Side-chain substitutions in a helical minibinder against FlgN

A helical protein surface that mixes nonpolar and charged side chains poses two problems for a binder. Its nonpolar groups must be covered by residues of suitable shape, and its polar groups need partners to replace the water that binding removes. The target here is FlgN from Sulfurihydrogenibium, and the binder is a 71-residue design with two helices. No experimental measurements are used; all structures and binding effects are computational predictions.

Target sequence: MDKIEKILENLINLLEKENKLLINAINDDKAPEEIMKIVEEKQSLLSELANFEVKDFENLSPTLKEKINKIKELTAINQTIASSNLNLIEEIFQAVFQSATTYSLEGESKKSSGVLLNKKI

Starting binder: KKLKKMRKRIKKLAKEIEELAEEAAEILAEDDDDDDEEKKAKKLKYFLIAFSLYQELDVDIIEFLDFIEEQ

Computed backbone of the complex, before any changes:
């Protein structure tokens, strides 16, 4: 397997692993750690790919183009799931801090208001 | 020349990822037996930090893939 092809294949495998983690991220206490590990691995693969010369990317084979399209497809899917998770996480974050204030808990230096929850919509 | 610009940006992002990963590891390594809610909030904060890097990395990956397809 060509070295560039191997890098692209490794990236596809990471994106498939990422997809599974993102689907379960809200219910998995380890998901943030695992996703960050995948991000670090994806960055490493991109850095390896960037070390090639321009001439190495001339006349891409159909196999390489297929892998590139797969990477773009998986990335778009994962971005959609991640955005949905982020929105849900932000809602949970707001509810947690509003609940702590509303319960009249004397949290140390917790002087934020419940305004965010009252602002709704 | 475009490749050199992309390499420089990729290296910058790699440093940012490394720095945030170290910060996030400190947050997750806290083993305080506080409320479940407070521990949950710390993990959510880590998730929000990771999403910023996650989006920047995907943009860089797609831009690089577009670059190599143009060659």
């Amino acid at each position: 397997m060509d070295k560039i092809e191997k890098i692209l294949e490794n990236l596809i495998n990471l994106l498939e692993k990422e997809n599974k983690l993102l689907i379960n991220a809200i219910n998995d206490d380890k998901a943030p750690e695992e996703i960050m590990k995948i991000v670090e691995e994806k960055q490493s693969l991109l850095s390896e790919l960037a070390n090639f010369e321009v001439k190495d990317f001339e006349n891409l084979s159909p196999t390489l183009k297929e892998k590139i399209n797969k990477i773009k497809e998986l990335t778009a899917i994962n971005q959609t799931i991640a955005s949905s998770n982020l929105n849900l996480i932000e809602e949970i974050f707001q509810a947690v801090f509003q609940s702590a204030t509303t319960y009249s808990l004397e949290g140390e230096s917790k002087k934020s208001s419940g305004v965010l929850l009252n602002k709704k919509i | 020349k475009k490749l050199k610009k992309m390499r420089k940006r990729i290296k910058k992002l790699a440093k940012e990822i490394e720095e945030l990963a170290e910060e996030a590891a400190e947050i997750l390594a806290e083993d305080d037996d506080d409320d479940d809610e407070e521990k949950k909030a710390k993990k959510l904060k880590y998730f929000l930090i990771a999403f910023s890097l996650y989006q920047e990395l995907d943009v860089d990956i797609i831009e690089f893939l577009d670059f190599i397809e143009e060659q």

The starting design is the first lead, and each trial modifies the current lead and is compared with it. Substitutions are always in the binder, and the residues they contact belong to the target.

Trial 1 combines I17→V/E37→D/L65→W. Binder I17, in the first helix, rests on target M36, V39, E40 and Q43. In the second helix, E37 grazes target V96 and L65 lies against target I68, I71 and K72. The set is predicted to be strongly affinity-reducing. The complex cannot be modelled reliably, so the cause is uncertain, although tryptophan may be too bulky for the leucine's site.

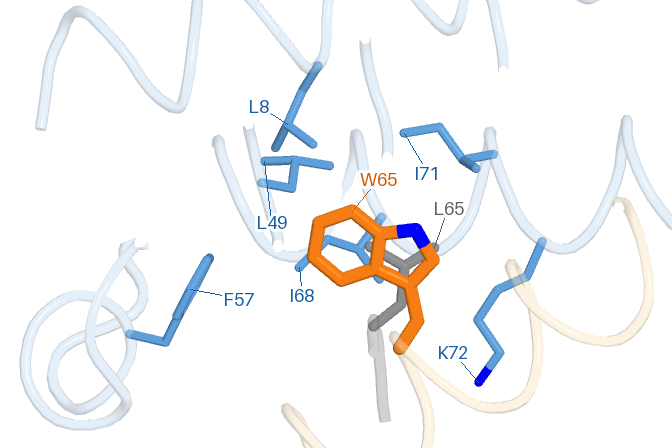
L65→W near target I68, I71 and K72, with the old side chain gray, the new one orange and target residues blue. The close-ups each come from a single predicted structure, whose polar contacts are dashed; the discussion ignores those that don't recur across predictions.

Trial 2 makes Y54→S/Q55→K in the second helix. Y54 hydrogen-bonds to target E18 and also contacts V39 and A82, while Q55 only brushes target Q79 and S83. As a result of the pair, predicted affinity is gained, and it is carried forward. S54 keeps the E18 bond, and K55 lies against target A82 and L86, hydrogen-bonding to S83 and, through backbone, to Q79. A small hydroxyl residue appears sufficient at 54, though either substitution could supply the gain.

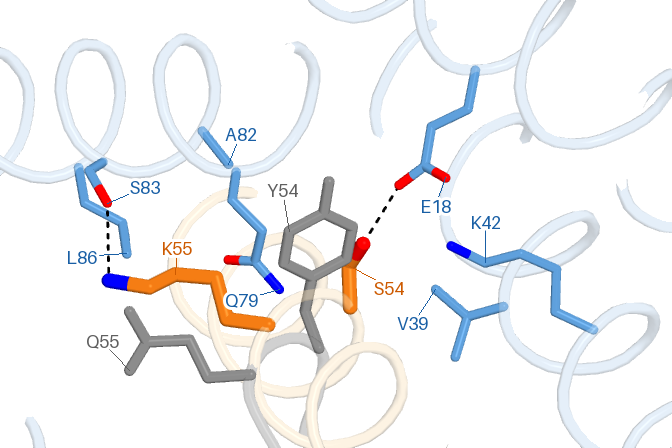
Y54→S/Q55→K with target E18, Q79, A82, S83 and L86.

Trial 3 introduces A25→R/K43→I. Binder A25, in the first helix, has no stable partner, and K43, in the second, forms a salt bridge with target D29. With both in place, the binder is predicted to outperform the current lead and replaces it. R25 forms a salt bridge with target E40, while I43 touches D29 without pairing charges. Arginine's reach to an acidic neighbor may outweigh the lost bridge.

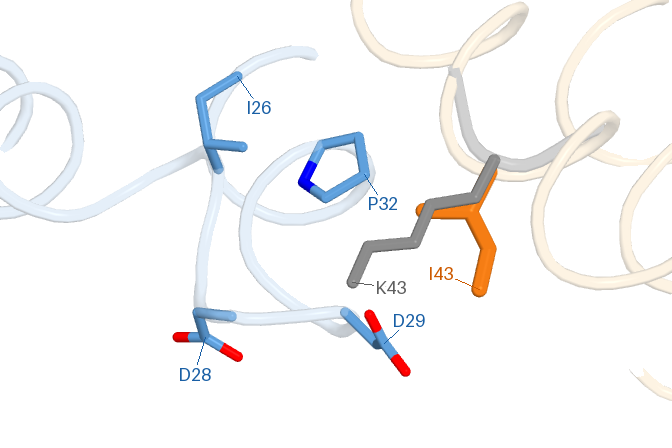
K43→I beside target I26, D28, D29 and P32.

Trial 4 tests E16→Y/I17→Y. E16 makes no lasting contact, whereas I17 sits against target V39, E40 and Q43. The computed effect is affinity-reducing. Y16 finds no steady partner and Y17 retains only Q43, suggesting that the ring fits beside V39 less well than isoleucine does.

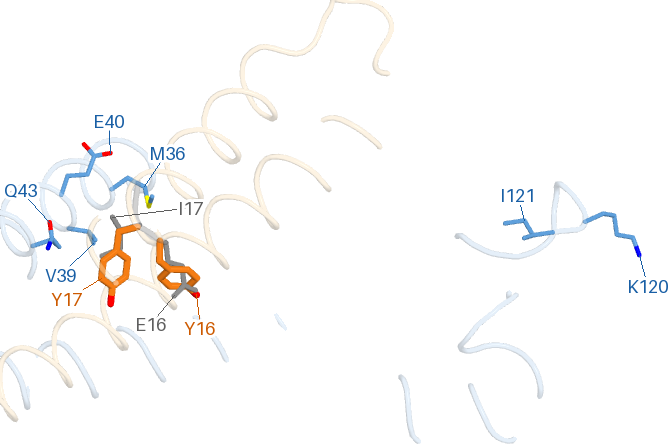
E16→Y/I17→Y with target M36, V39, E40 and Q43.

Trial 5 makes E23→D/L53→I. Binder E23 touches target K119, and L53 touches target M36. Predicted affinity is neither clearly gained nor lost, and the lead stands. The shorter D23 loses K119, apparently a dispensable contact, while I53 preserves the nonpolar contact with M36.

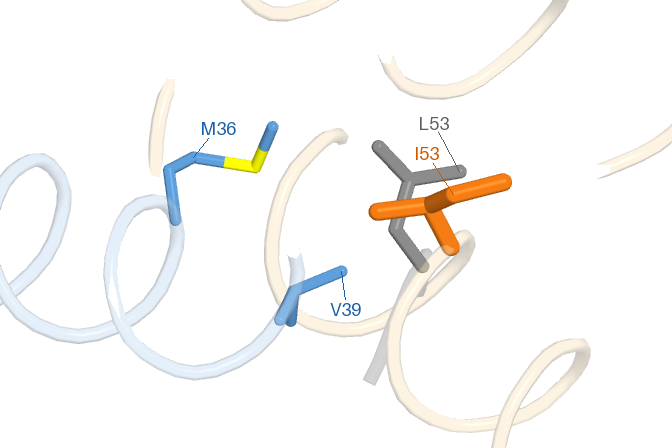
L53→I next to target M36 and V39.

Trial 6 places D66→S/I68→F near the binder's C-terminus. D66 pairs with the charge of target K72, and binder I68 nestles among target L49, F57 and L60. The resulting binder is expected to underperform the current lead. S66 forms only a hydrogen bond with K72, and F68 contacts V54 and F57, leaving both leucines. Weaker charge pairing and poorer nonpolar fit are both plausible causes.

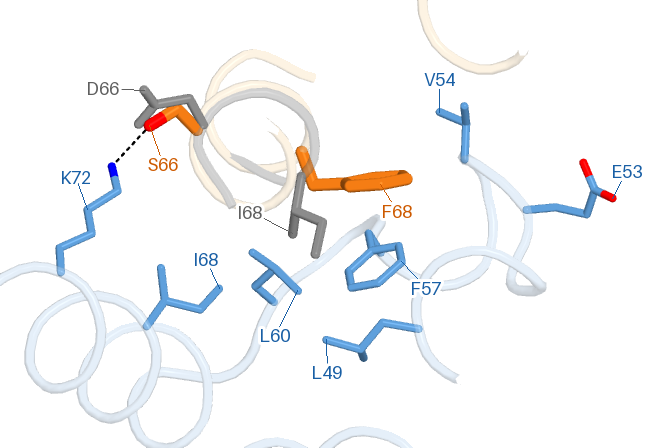
D66→S/I68→F with target L49, V54, F57, L60 and K72.

Trial 7 introduces A14→S/L20→E in the first helix. A14 adjoins target Q43, and L20 has no steady partner. The pair is predicted to be roughly affinity-neutral and is not retained. S14 still meets Q43 and E20 remains unengaged, so both positions seem to accept these more polar residues.

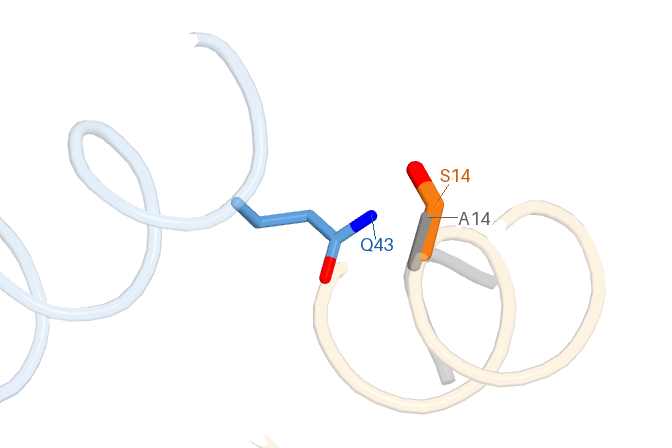
A14→S beside target Q43.

Trial 8 tests E16→N/K55→R. E16 has no persistent contact, while K55 now hydrogen-bonds to target S83. Computed affinity shows little gain or loss, leaving the lead unchanged. N16 stays free of the target, and R55 only skims Q79, S83 and L86. The S83 bond therefore seems to contribute little.

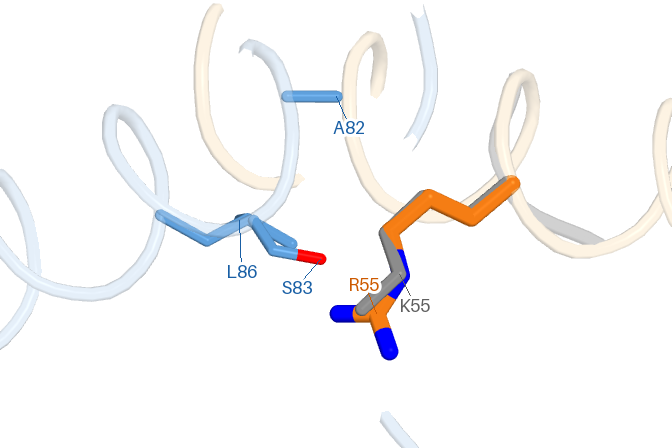
K55→R near target A82, S83 and L86.

Trial 9 makes Y46→F/D60→N. Y46 covers target P32, E33 and M36, and D60 lies at the edge of target L46. With these substitutions, the binder outperforms the current lead in the prediction and succeeds it. Both new residues keep their predecessors' contacts, and binder L48 gains target F93. These contacts do little to explain the gain, although removing a hydroxyl and a charge near nonpolar surface could lower the cost of shedding water.

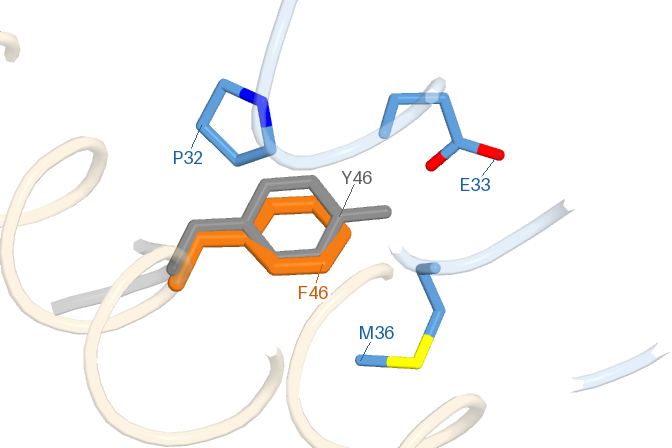
Y46→F against target P32, E33 and M36.

Trial 10 combines L48→I/F64→I. L48 contacts target I89 and F93, while F64 spans target L46, L49, A50 and F57. The modelled effect is approximately affinity-neutral, and the lead is kept. I48 adds target L86, and I64 gives up F57. Either isoleucine suits both nonpolar sites, or a gain at one offsets a loss at the other.

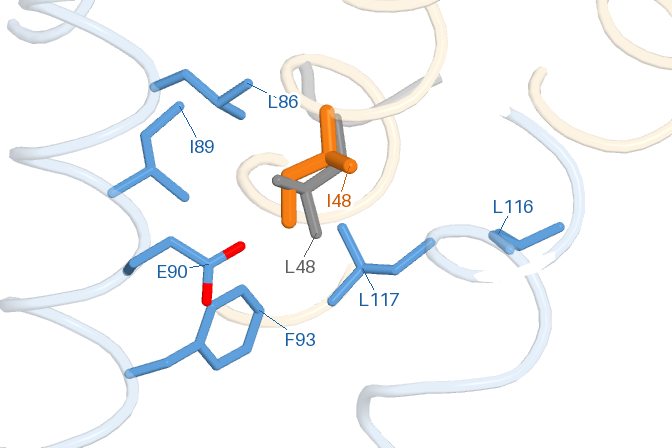
L48→I with target L86, I89 and F93.

Trial 11 introduces F46→L/F64→Y. F46 lies over target P32, E33 and M36, and F64 over target L46, L49, A50 and F57. As a result, predicted affinity is lost. Binder L46 reaches only P32, while Y64 hydrogen-bonds to the backbone of target L49 and loses F57. Because isoleucine at 64 also loses F57 without a net penalty, reduced coverage at 46 or the added hydroxyl at 64 is a likelier cause.

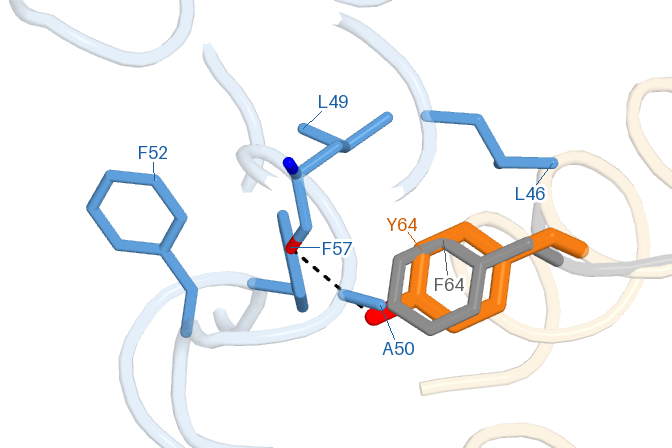
F64→Y among target L46, L49, A50 and F57.

Trial 12 tests R7→Q/A21→G. R7 hydrogen-bonds to the backbone of target A50 and F52 and forms a salt bridge with E53, while A21 touches target M36. The variant is predicted to roughly match the current lead, which stays. Q7 keeps the A50 bond but loses the other two interactions, and G21 makes only marginal contact. A neutral hydrogen-bond donor appears adequate at position 7.

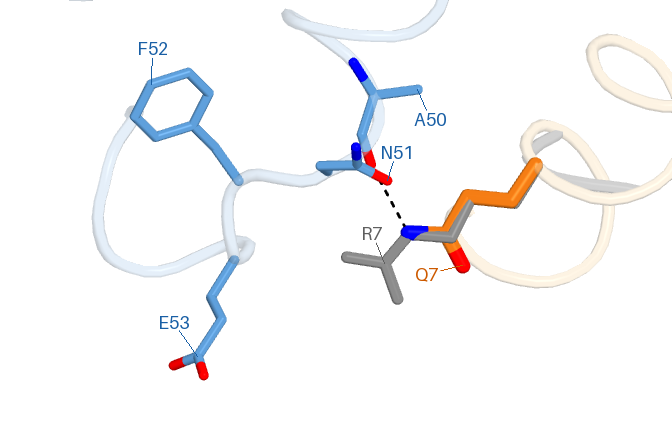
R7→Q with target A50, N51, F52 and E53.

Trial 13 makes R7→M/I17→E. R7 engages target A50, F52 and E53, and I17 now rests on target V39 and Q43. The prediction marks this pair as strongly affinity-reducing. M7 touches A50 without hydrogen-bonding, and E17 leaves its former partners for target E40. Losing the backbone bond that glutamine preserves and bringing two carboxylates together could both contribute.

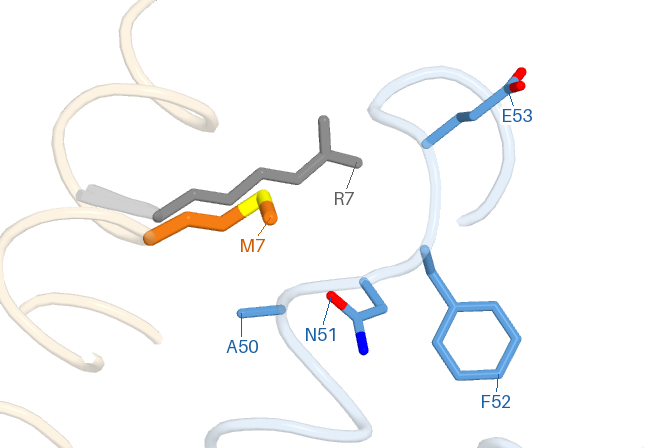
R7→M with target A50, N51, F52 and E53.

Trial 14 introduces R25→L/Q71→E. R25 now bridges to target E33 and E40, and the binder's terminal Q71 lies against target V54 and F57. Much predicted affinity is lost as a result. L25 has no stable contact, E71 keeps only V54, and binder I68 loses target L49 and L60. The missing salt bridges fit the inference from trial 3, but an added charge beside nonpolar residues may also be costly.

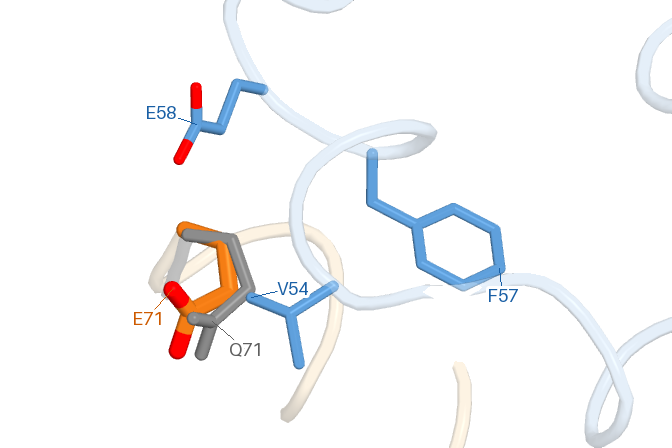
Q71→E near target V54, F57 and E58.

Trial 15 combines A50→R/I68→R/E69→D. Binder A50 lightly touches target P32, I35, M36 and V39, and binder I68 contacts target L49, F57 and L60. E69 rests on target I68 and pairs with K72. With all three in place, the binder is predicted to fall far below the current lead. No trustworthy bound arrangement emerges. Long, charged arginines probably suit these nonpolar sites poorly, though no single substitution can be blamed.

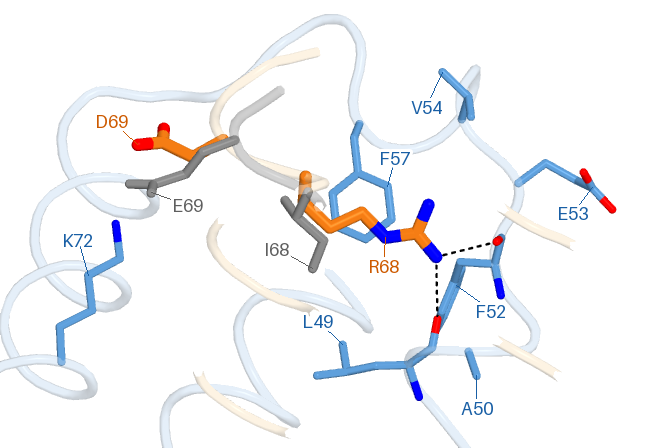
I68→R/E69→D with target L49, V54, F57 and K72.

Trial 16 tests K45→R/I61→V/F64→W. K45 grazes target F93, I61 contacts target K42 and L46, and F64 covers target L46, L49, A50 and F57. The set is computed to be affinity-reducing. R45 remains peripheral, V61 loses K42, and W64 loses F57, while binder I68 loses target L49. Valine may underfill its site, or tryptophan may disturb neighboring packing.

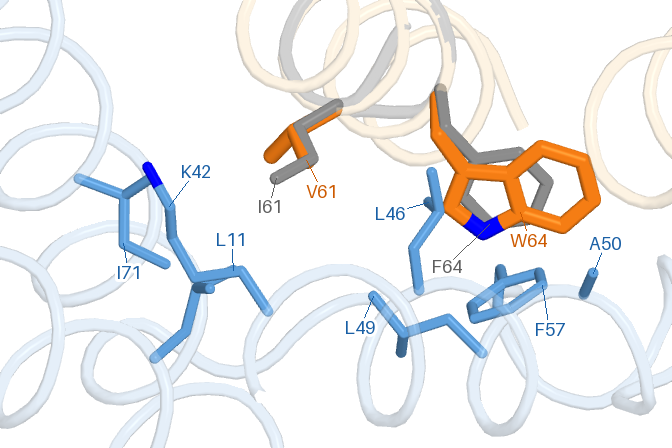
I61→V/F64→W with target K42, L46, L49, A50 and F57.

Trial 17 makes K39→R/F51→L/L53→A. K39 has no steady partner, F51 contacts target L22, I35, N85, L86 and I89, and L53 touches target M36. Predicted affinity is gained as a result, and the variant becomes the lead. R39 forms a salt bridge with target D29, L51 settles against A82, N85 and L86, and A53 keeps M36. Binder K40 also gains a hydrogen bond to the backbone of target I26. The new polar contacts, or an easier fit with smaller side chains, may explain the improvement.

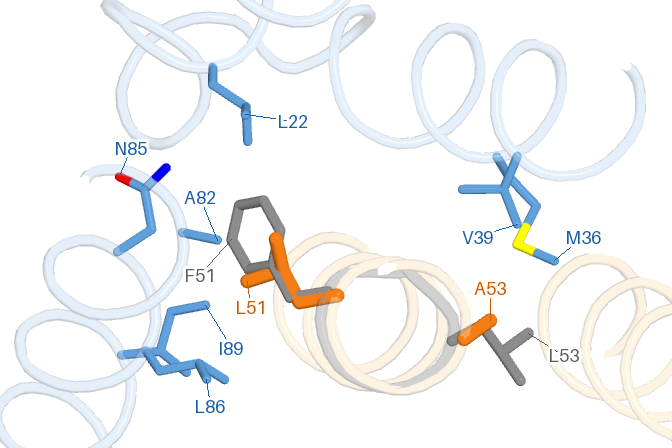
F51→L/L53→A with target L22, M36, A82, N85, L86 and I89.

This last lead is the best design overall and carries A25→R/K39→R/K43→I/Y46→F/F51→L/L53→A/Y54→S/Q55→K/D60→N. Its interface is modelled with confidence, and it is predicted to bind far better than the starting design.

Final binder: KKLKKMRKRIKKLAKEIEELAEEAREILAEDDDDDDEERKAKILKFFLIALSASKELDVNIIEFLDFIEEQ

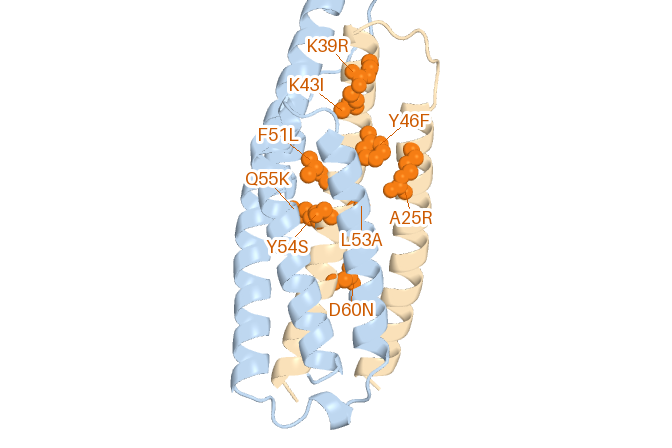
The final complex, with the target pale blue, the binder pale orange and side chains that differ from the start as orange spheres.

Since every trial changes several residues, the preferences of individual positions remain inferences. The predictions favor a nonpolar face along the binder's second helix. L44, F47, L48 and L51 cover the target region around L86, I89 and F93, and phenylalanine at 46 covers target P32 and M36. I61, F64, L65 and I68 of the binder occupy the surface formed by target L46, L49, F57, L60 and I71. On the first helix, isoleucine at 17 is favored against target V39 and Q43.

Around that face, the predictions favor complementary polar groups: binder R25 toward target E40, R39 and K40 toward target D29, and D58, D66 and E69 toward target K42 and K72. A hydrogen-bond donor at binder position 7 suits the target backbone at A50, and serine at 54 suits target E18. They disfavor variants that enlarge the side chains at binder positions 17, 64, 65 or 68, place charge at 17, 50, 68 or 71, or remove the polar groups at 7 and 25.